Reshaping a nanobody against polypeptide deformylase

The starting design was a 114-residue nanobody, modelled against polypeptide deformylase from the Terrabacteria group. It sat across several target strands and the end of a helix, using its framework as well as its CDR loops. Every structure here was computed, and every verdict on binding is a prediction rather than a measurement.

Target sequence: MQRTIVTDTSFLSRPSDPADPADPLDAAIAQDLKETLAAHREECVGMAANMIGEPKRVIAFVDEGLGSAITVMFNPQITAADGEYDACEGCLSLHGERHTPRFRRIEVDYTTRKGRARHATFTDWTAQIIQHEIDHCNGVLI

Starting nanobody: QVQLQESGGGLVQAGGSLRLSCAASGSISDNDRMGWYRQAPGKQREFVAISIAGQEIYAGSVKGRFTISRDNAKNTVYLQMNSLEPEDTAVYYCNVYRGGEHYWGQGTQVTVSA

In silico complex, binder last:
């Protein structure tokens, strides 16, 4: 189900809780997040679940490496990074743009919607998107 | 505005360990990005480790050997450096990223002899 985008910065500043793809409620959150991102595809390339009102560590993003399919990650955690640069980013939940350091290459641990543990490397734009959405999971207003 | 002071650098033999400390002026929250960078002679400054919101991220070259930690009550970030190699020789800088700005310490020298 497509969800309303949250703009309450008090809510968005709270760290999100771990999520479990085997939990039907968390699986439904992941599906809603995927559908909400798809509905905003023209202006948005990634979302965290708190942007749809669910303080759970679930992100969705447009994955250019997979033909622009939407990838969902549970409990994503960056474990290594290289190639720092300054980025300027916006968010549907916030007004304006903000500068933040990002890494050109990241290694990420995460769980898939099917419950599989994964470790993968992402680079460039996809890496920037993932870092942005993990910041949202951590309550960082970006 | 944040003022940063590093300590704990020195000379150590390869395979050894050092612990760096960085004290920050004023309150530091979990959402402030605190980290360590280093610069060897003739090279550009490079990322070593950051701590933000309970997460720790490392450069690939130090992952598994270095550990970043922080004590927000003391406004301090630490870097435990184990299994040091001569290639780790550099000036190590403490960094805080807050409000779109980087704040830097003056650096502390780490020298690893063969």
């Amino acid at each position: 189900m497509q969800r309303t985008i949250v703009t309450d910065t008090s809510f968005l500043s709270r760290p999100s809780d771990p999520a479990d793809p085997a939990d039907p409620l968390d699986a439904a959150i992941a599906q809603d997040l995927k559908e909400t991102l798809a509905a905003h595809r023209e202006e948005c390339v990634g979302m965290a679940a708190n942007m749809i009102g669910e303080p759970k560590r679930v992100i969705a993003f447009v994955d250019e490496g997979l033909g622009s399919a939407i990838t969902v990650m549970f409990n994503p955690q960056i474990t290594a990074a290289d190639g720092e640069y300054d980025a300027c980013e916006g968010c549907l939940s916030l007004h304006g743009e903000r500068h933040t350091p990002r890494f050109r290459r990241i290694e990420v641990d995460y769980t898939t919607r099917k419950g599989r543990a994964r470790h993968a490397t992402f680079t460039d734009w996809t890496a920037q998107i993932i870092q942005h959405e993990i910041d949202h999971c951590n309550g960082v207003l970006i | 505005q944040v003022q940063l002071q590093e300590s704990g650098g020195g000379l150590v033999q390869a395979g050894g360990s050092l612990r760096l400390s960085c004290a920050a002026s004023g309150s530091i929250s979990d959402n402030d990005r605190m980290g360590w960078y280093r610069q060897a002679p003739g090279k550009q400054r490079e990322f070593v480790a950051i701590s933000i919101a309970g997460q720790e991220i490392y450069a690939g070259s130090v992952k598994g050997r270095f550990t970043i930690s922080r004590d927000n009550a003391k406004n301090t970030v630490y870097l435990q450096m184990n299994s040091l190699e001569p290639e780790d020789t550099a000036v190590y800088y403490c960094n805080v990223y807050r409000g779109g700005e980087h704040y830097w310490g003056q650096g502390t020298q780490v020298t690893v002899s063969a």

Numbering is sequential along each chain, not an antibody scheme. The binder's Tyr58 made a backbone-to-backbone hydrogen bond with target Ala81, while framework residues Tyr37 and Lys63 hydrogen-bonded to target Glu84 and Thr79. Binder Phe47 and Ile50 rested on target Phe103, and binder Arg33 and Tyr97 both lay against target Pro101.

Round 1 tried Arg33Gln + Tyr58Val, after which the binder was predicted to bind more loosely. In CDR1, Arg33 had packed against target Pro101 and hydrogen-bonded to its backbone, whereas the shorter glutamine only grazed it. Val58 in CDR2 kept the bond to target Ala81, which needs no particular side chain. That suggests position 33 as the cause, though the changes were not separated.

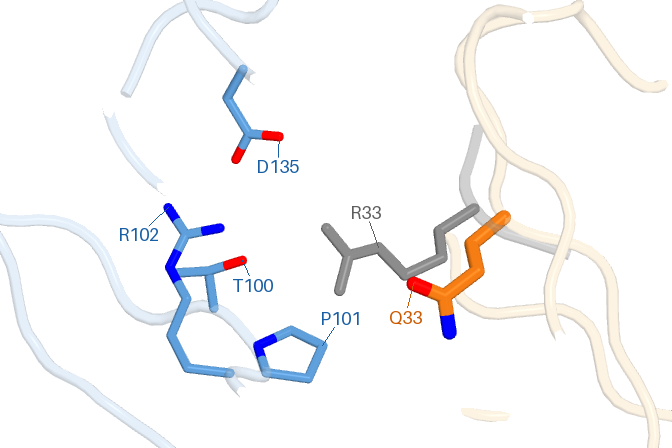
Arg33Gln near target Thr100, Pro101, Arg102 and Asp135, with the old side chain gray, the new one orange and target residues blue. Only one of the repeated predictions is pictured each time, with dashes for its possible hydrogen bonds; the text goes by what most predictions agree on, which may be fewer bonds.

Round 2 made Gln55Leu + Tyr58Phe in CDR2, and predicted affinity fell sharply against the starting design. Gln55 had hydrogen-bonded to target Asn138, which a leucine side chain cannot do, and phenylalanine lacks tyrosine's hydroxyl. The variant had no reliable modelled pose, so there were no new contacts to explain the drop.

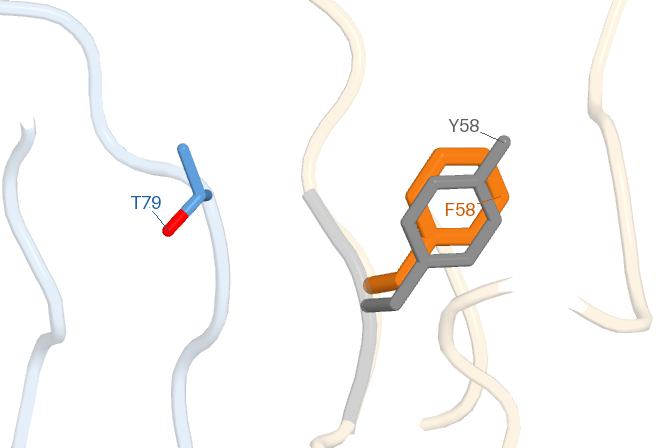
Tyr58Phe beside target Thr79.

In round 3, predicted binding under Ile52Leu was preserved. This CDR2 residue went from brushing target Val140 to brushing Asp135, and binder Gly60 lost a backbone hydrogen bond to target Asp82. Neither aliphatic side chain engaged the target much, which probably explains the indifference. The starting design stayed.

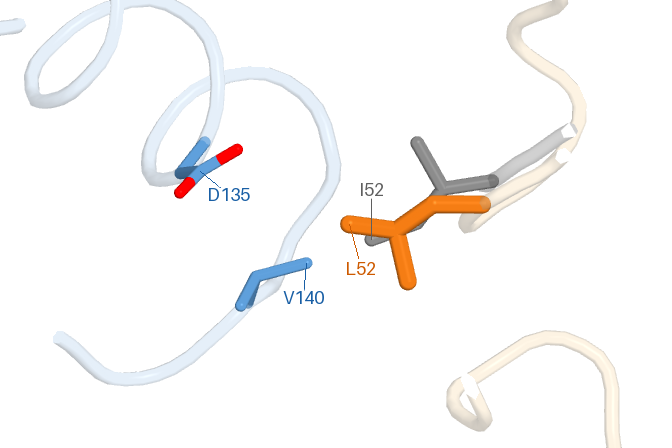
Ile52Leu with target Asp135 and Val140.

Round 4 brought Asn31His + Tyr97Trp, which rendered the binder stickier in the prediction. In CDR3, tryptophan gave up tyrosine's hydrogen bond to the backbone of target His99 but still packed on Thr100 and Pro101. Its broader ring may cover that surface better. His31 in CDR1 lightly touched target Ser13 and Gly139, besides the Asn138 and Val140 that asparagine had reached. Either change could have contributed, and both were carried forward.

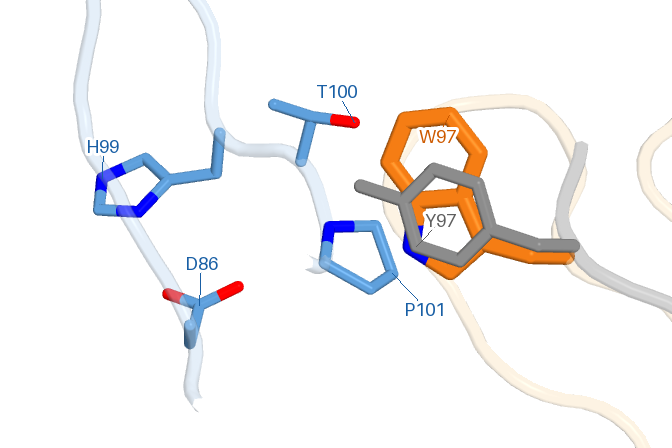
Tyr97Trp among target Asp86, His99, Thr100 and Pro101.

After His31Gln + His102Ile in round 5, the binder was expected to bind more loosely than the best design so far. Gln31 skimmed target Pro15 and Asn138 but no longer reached Val140. In CDR3, His102 had just touched target Pro101, and isoleucine made no lasting contact. Such faint contacts say little about which change mattered, and both were dropped.

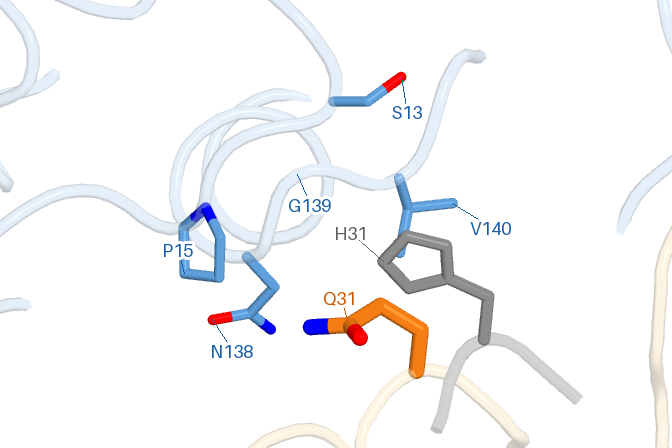
His31Gln near target Ser13, Pro15, Asn138, Gly139 and Val140.

Round 6 changed only His102Arg, and predicted affinity rose above that of the best design so far. Where histidine had grazed target Pro101, the binder's new arginine formed a salt bridge with target Glu84. A long, positively charged side chain suits an exposed carboxylate, and with no other change involved, that pairing is the likely reason. Arg102 was kept.

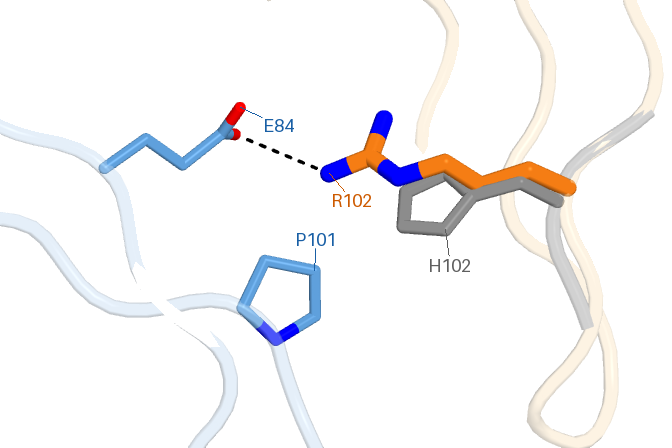
Binder His102Arg with target Glu84 and Pro101.

In round 7, predicted binding under Ile57Tyr + Trp97Leu was badly impaired. Tyr57 in CDR2 packed on target Ile78, as isoleucine had. Trp97 had by now spread across target His99, Thr100 and Pro101, while leucine reached only the proline. The shrunken footprint is a plausible cause, although the bulkier residue at 57 may have contributed.

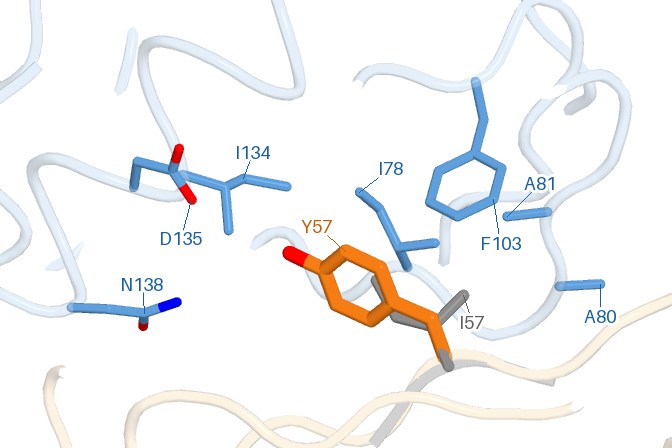
Ile57Tyr near target Ile78, Ala80, Ala81 and Phe103.

Round 8 tried Glu56Asn, which left the binder about as sticky as before in the prediction. Both side chains at this CDR2 position made only glancing contact with target Ile78. The negative charge apparently did little for the interface, and the best design so far kept its glutamate.

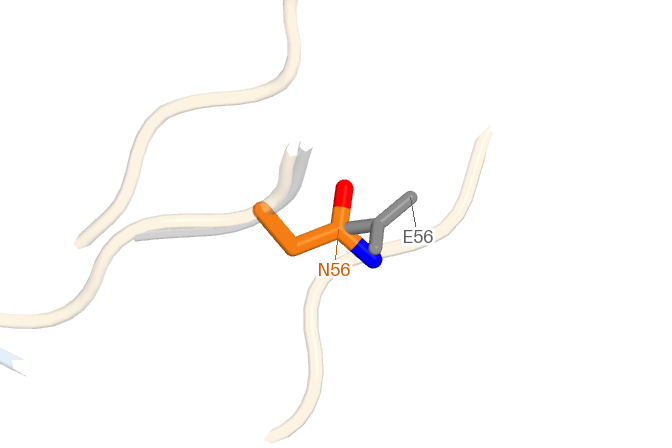
Glu56Asn, with no target residue close enough to be drawn.

After Arg33Gln + Trp97Leu in round 9, the binder was predicted to bind far more loosely. In the best design so far, Arg33 packed on target Pro101 and formed a salt bridge with Glu84, but glutamine had no stable contact at all. Leu97 again touched only Pro101. New contacts elsewhere, including binder His31 on target Pro15, apparently could not make up for trimming both side chains around the proline.

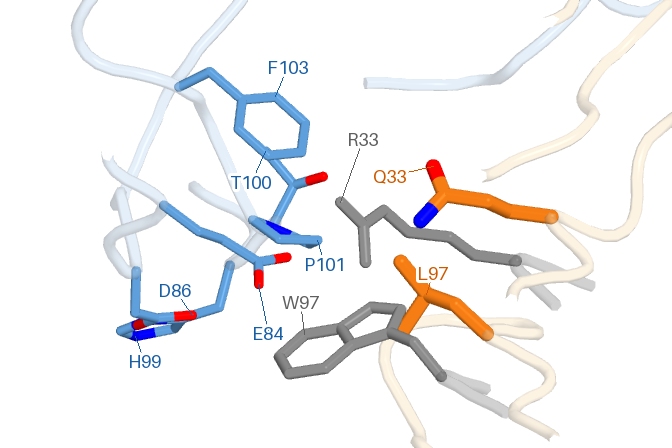
Trp97Leu and Arg33Gln near target Glu84, His99, Thr100 and Pro101.

Round 10 made Ser29Gly + Ile52Tyr, and predicted affinity increased over the best design so far. Ile52 had come to pack on target Val140. Tyrosine kept that contact and also packed against and hydrogen-bonded to Asp135, a good match for a ring tipped with a hydroxyl. Binder His31 settled on Val140, and Arg33 traded its Glu84 salt bridge for a hydrogen bond to target Thr100. Position 29 in CDR1 had no lasting contact either way, so tyrosine is the likelier contributor, though glycine could have altered the loop. Both were carried forward.

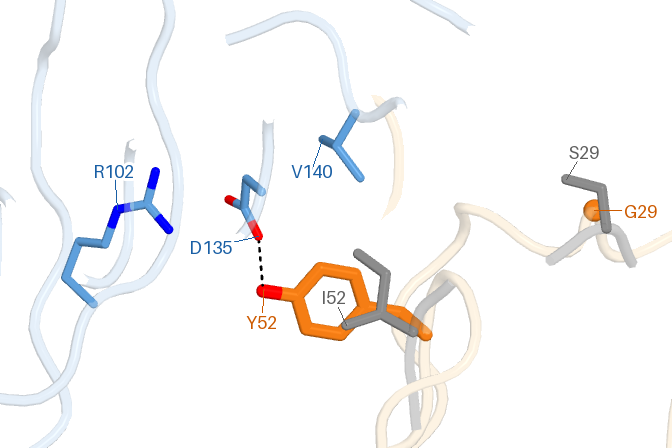
Ile52Tyr and Ser29Gly with target Arg102, Asp135 and Val140.

In round 11, predicted binding under Asp30Tyr was essentially unchanged. Asp30 in CDR1 had made no consistent contact, while tyrosine packed on target Pro15 and hydrogen-bonded to the backbone of Asn138. These additions looked useful, and the contacts do not explain why they brought no gain. Asp30 stayed.

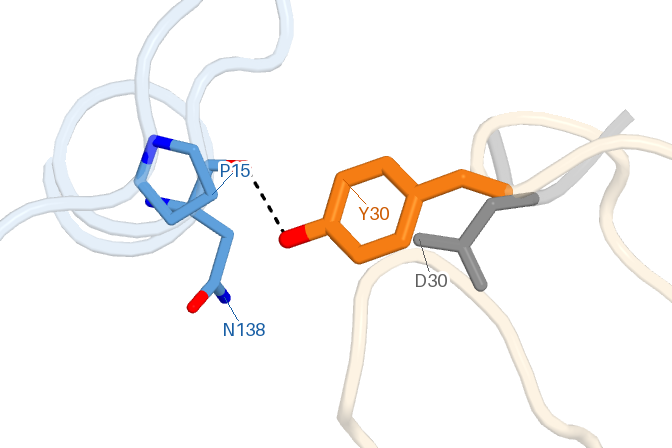
Asp30Tyr beside target Pro15 and Asn138.

Round 12 brought Tyr52Leu + Ala59Leu, which rendered the binder less sticky in the prediction. Leu52 still packed on target Val140 but lost both interactions with Asp135, and binder Arg33 swung from target Thr100 back to Glu84. Leu59 in CDR2 pressed on target Asp82, which alanine had only brushed. The missing hydroxyl at 52 may have mattered, as may a greasy side chain against a carboxylate at 59.

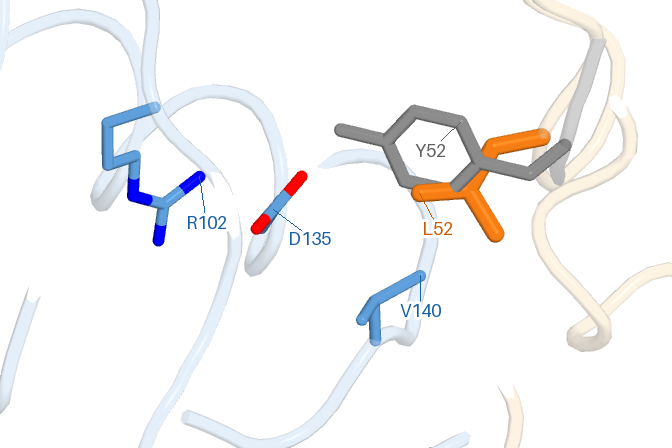
Tyr52Leu with target Arg102, Asp135 and Val140.

After Gln55Tyr + Trp97Phe in round 13, the binder was expected to bind much more loosely. Gln55 by then only skimmed target Ile134, Asp135 and Asn138. Tyrosine packed on Gln77, Ile78 and Ile134 and hydrogen-bonded to the Ile78 backbone, while Phe97 touched the same target residues as tryptophan. The contacts do not account for this drop, and a longer list of them was no guarantee of a better prediction.

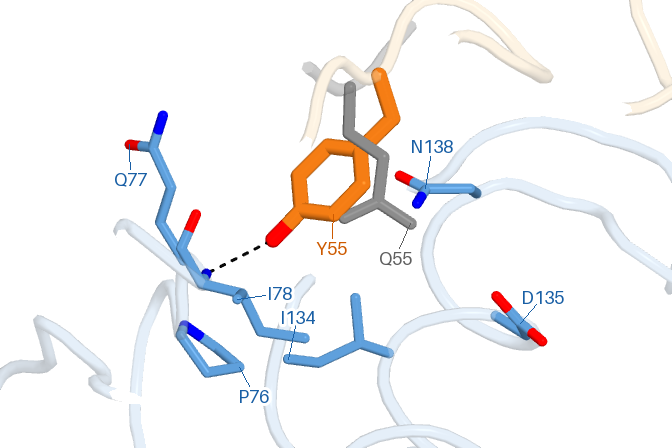
Gln55Tyr near target Gln77, Ile78, Ile134 and Asn138.

Round 14 made Gln55Arg + Arg102Asp, and predicted affinity plunged relative to the best design so far. No trustworthy pose emerged. Aspartate would replace the binder's salt bridge to target Glu84 with two like charges, a plausible penalty, but the long, charged arginine in place of the lightly touching Gln55 could also have been responsible.

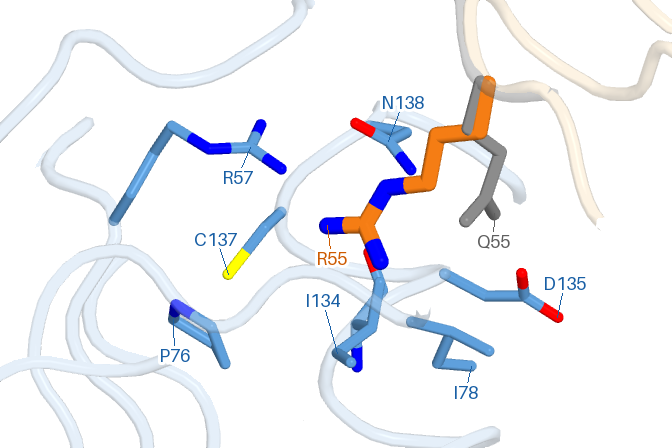
Gln55Arg, laid onto the earlier design's pose, near target Arg57, Ile78, Ile134, Asp135 and Asn138.

In round 15, predicted binding under Arg33Val + Ala53Thr was severely impaired. Arg33 had been hydrogen-bonding to target Thr100 and the Pro101 backbone, packing on the proline and forming a salt bridge with Asp135. Short, nonpolar valine kept only a faint touch on Pro101. Thr53 in CDR2 packed on target Val140, which alanine had grazed. Losing the arginine's network seems the likelier cause, even though it had sat near the like charge of target Arg102.

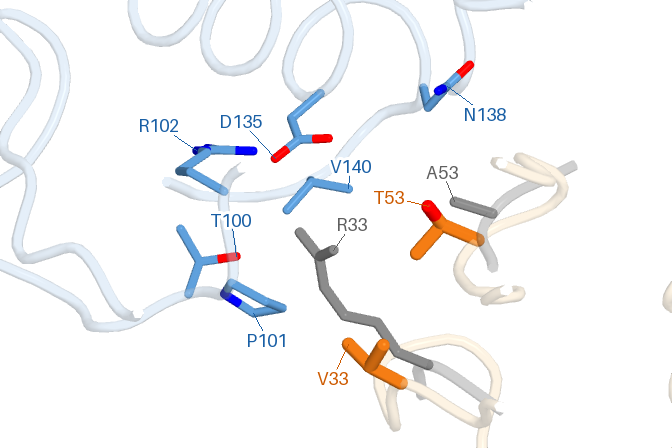
Arg33Val and Ala53Thr with target Thr100, Pro101, Arg102, Asp135, Asn138 and Val140.

Round 16 tried Tyr52Arg + Ile57Arg, which made the binder far less sticky in the prediction. Arg52 packed on target Val140 but, despite its charge, formed no salt bridge with Asp135 to replace tyrosine's hydrogen bond. Arg57 lay on target Ile78, as isoleucine had. Both charged side chains thus sat against hydrophobic residues, which may have been costly, and binder Arg33 again lost its bond to target Thr100.

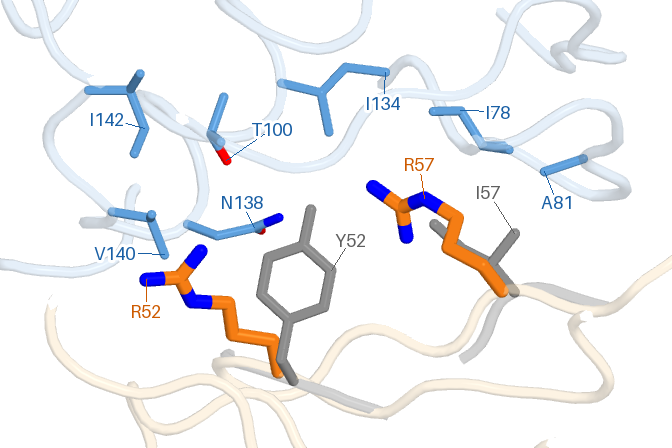
Ile57Arg and Tyr52Arg near target Ile78, Ile134, Asn138 and Val140.

The best design overall was the one from round 10, carrying Ser29Gly + Asn31His + Ile52Tyr + Tyr97Trp + His102Arg. It was predicted to bind far better than the start, with a confidently modelled interface.

Final nanobody: QVQLQESGGGLVQAGGSLRLSCAASGSIGDHDRMGWYRQAPGKQREFVAISYAGQEIYAGSVKGRFTISRDNAKNTVYLQMNSLEPEDTAVYYCNVWRGGERYWGQGTQVTVSA

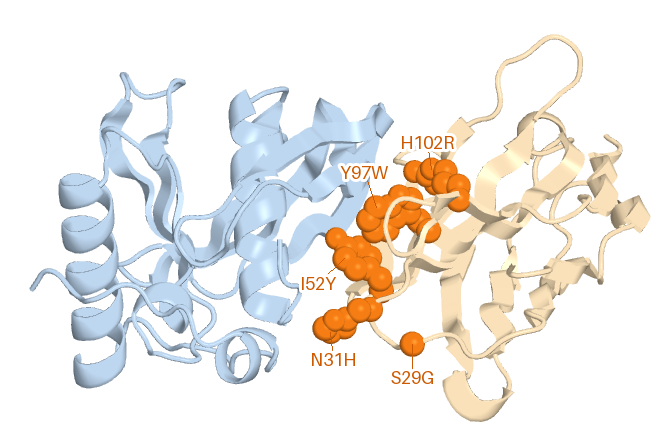
The whole final complex, with the target pale blue, the binder pale orange and side chains that differ from the start as orange spheres.

For this target, the predictions favor a broad aromatic, tryptophan among those tried, at binder position 97 over target His99 to Pro101, with arginine at 33 linking Thr100, Pro101 and Asp135. They favor tyrosine at 52, spanning target Asp135 and Val140, and histidine at 31 beside that valine. Arginine at binder position 102, facing target Glu84, was the only gain isolated by a single change. Beneath these lay contacts kept from the start: binder Tyr37 with target Glu84, Lys63 with Thr79, Phe47 and Ile50 on Phe103, Ile57 on Ile78, and the Tyr58 backbone with Ala81.

The predictions disfavor shortening Arg33 or Trp97, putting an acid at binder position 102, placing arginines at 52 and 57, and replacing Gln55, although each of these was tried only alongside another change. The single swaps at binder positions 30 and 56 made little predicted difference.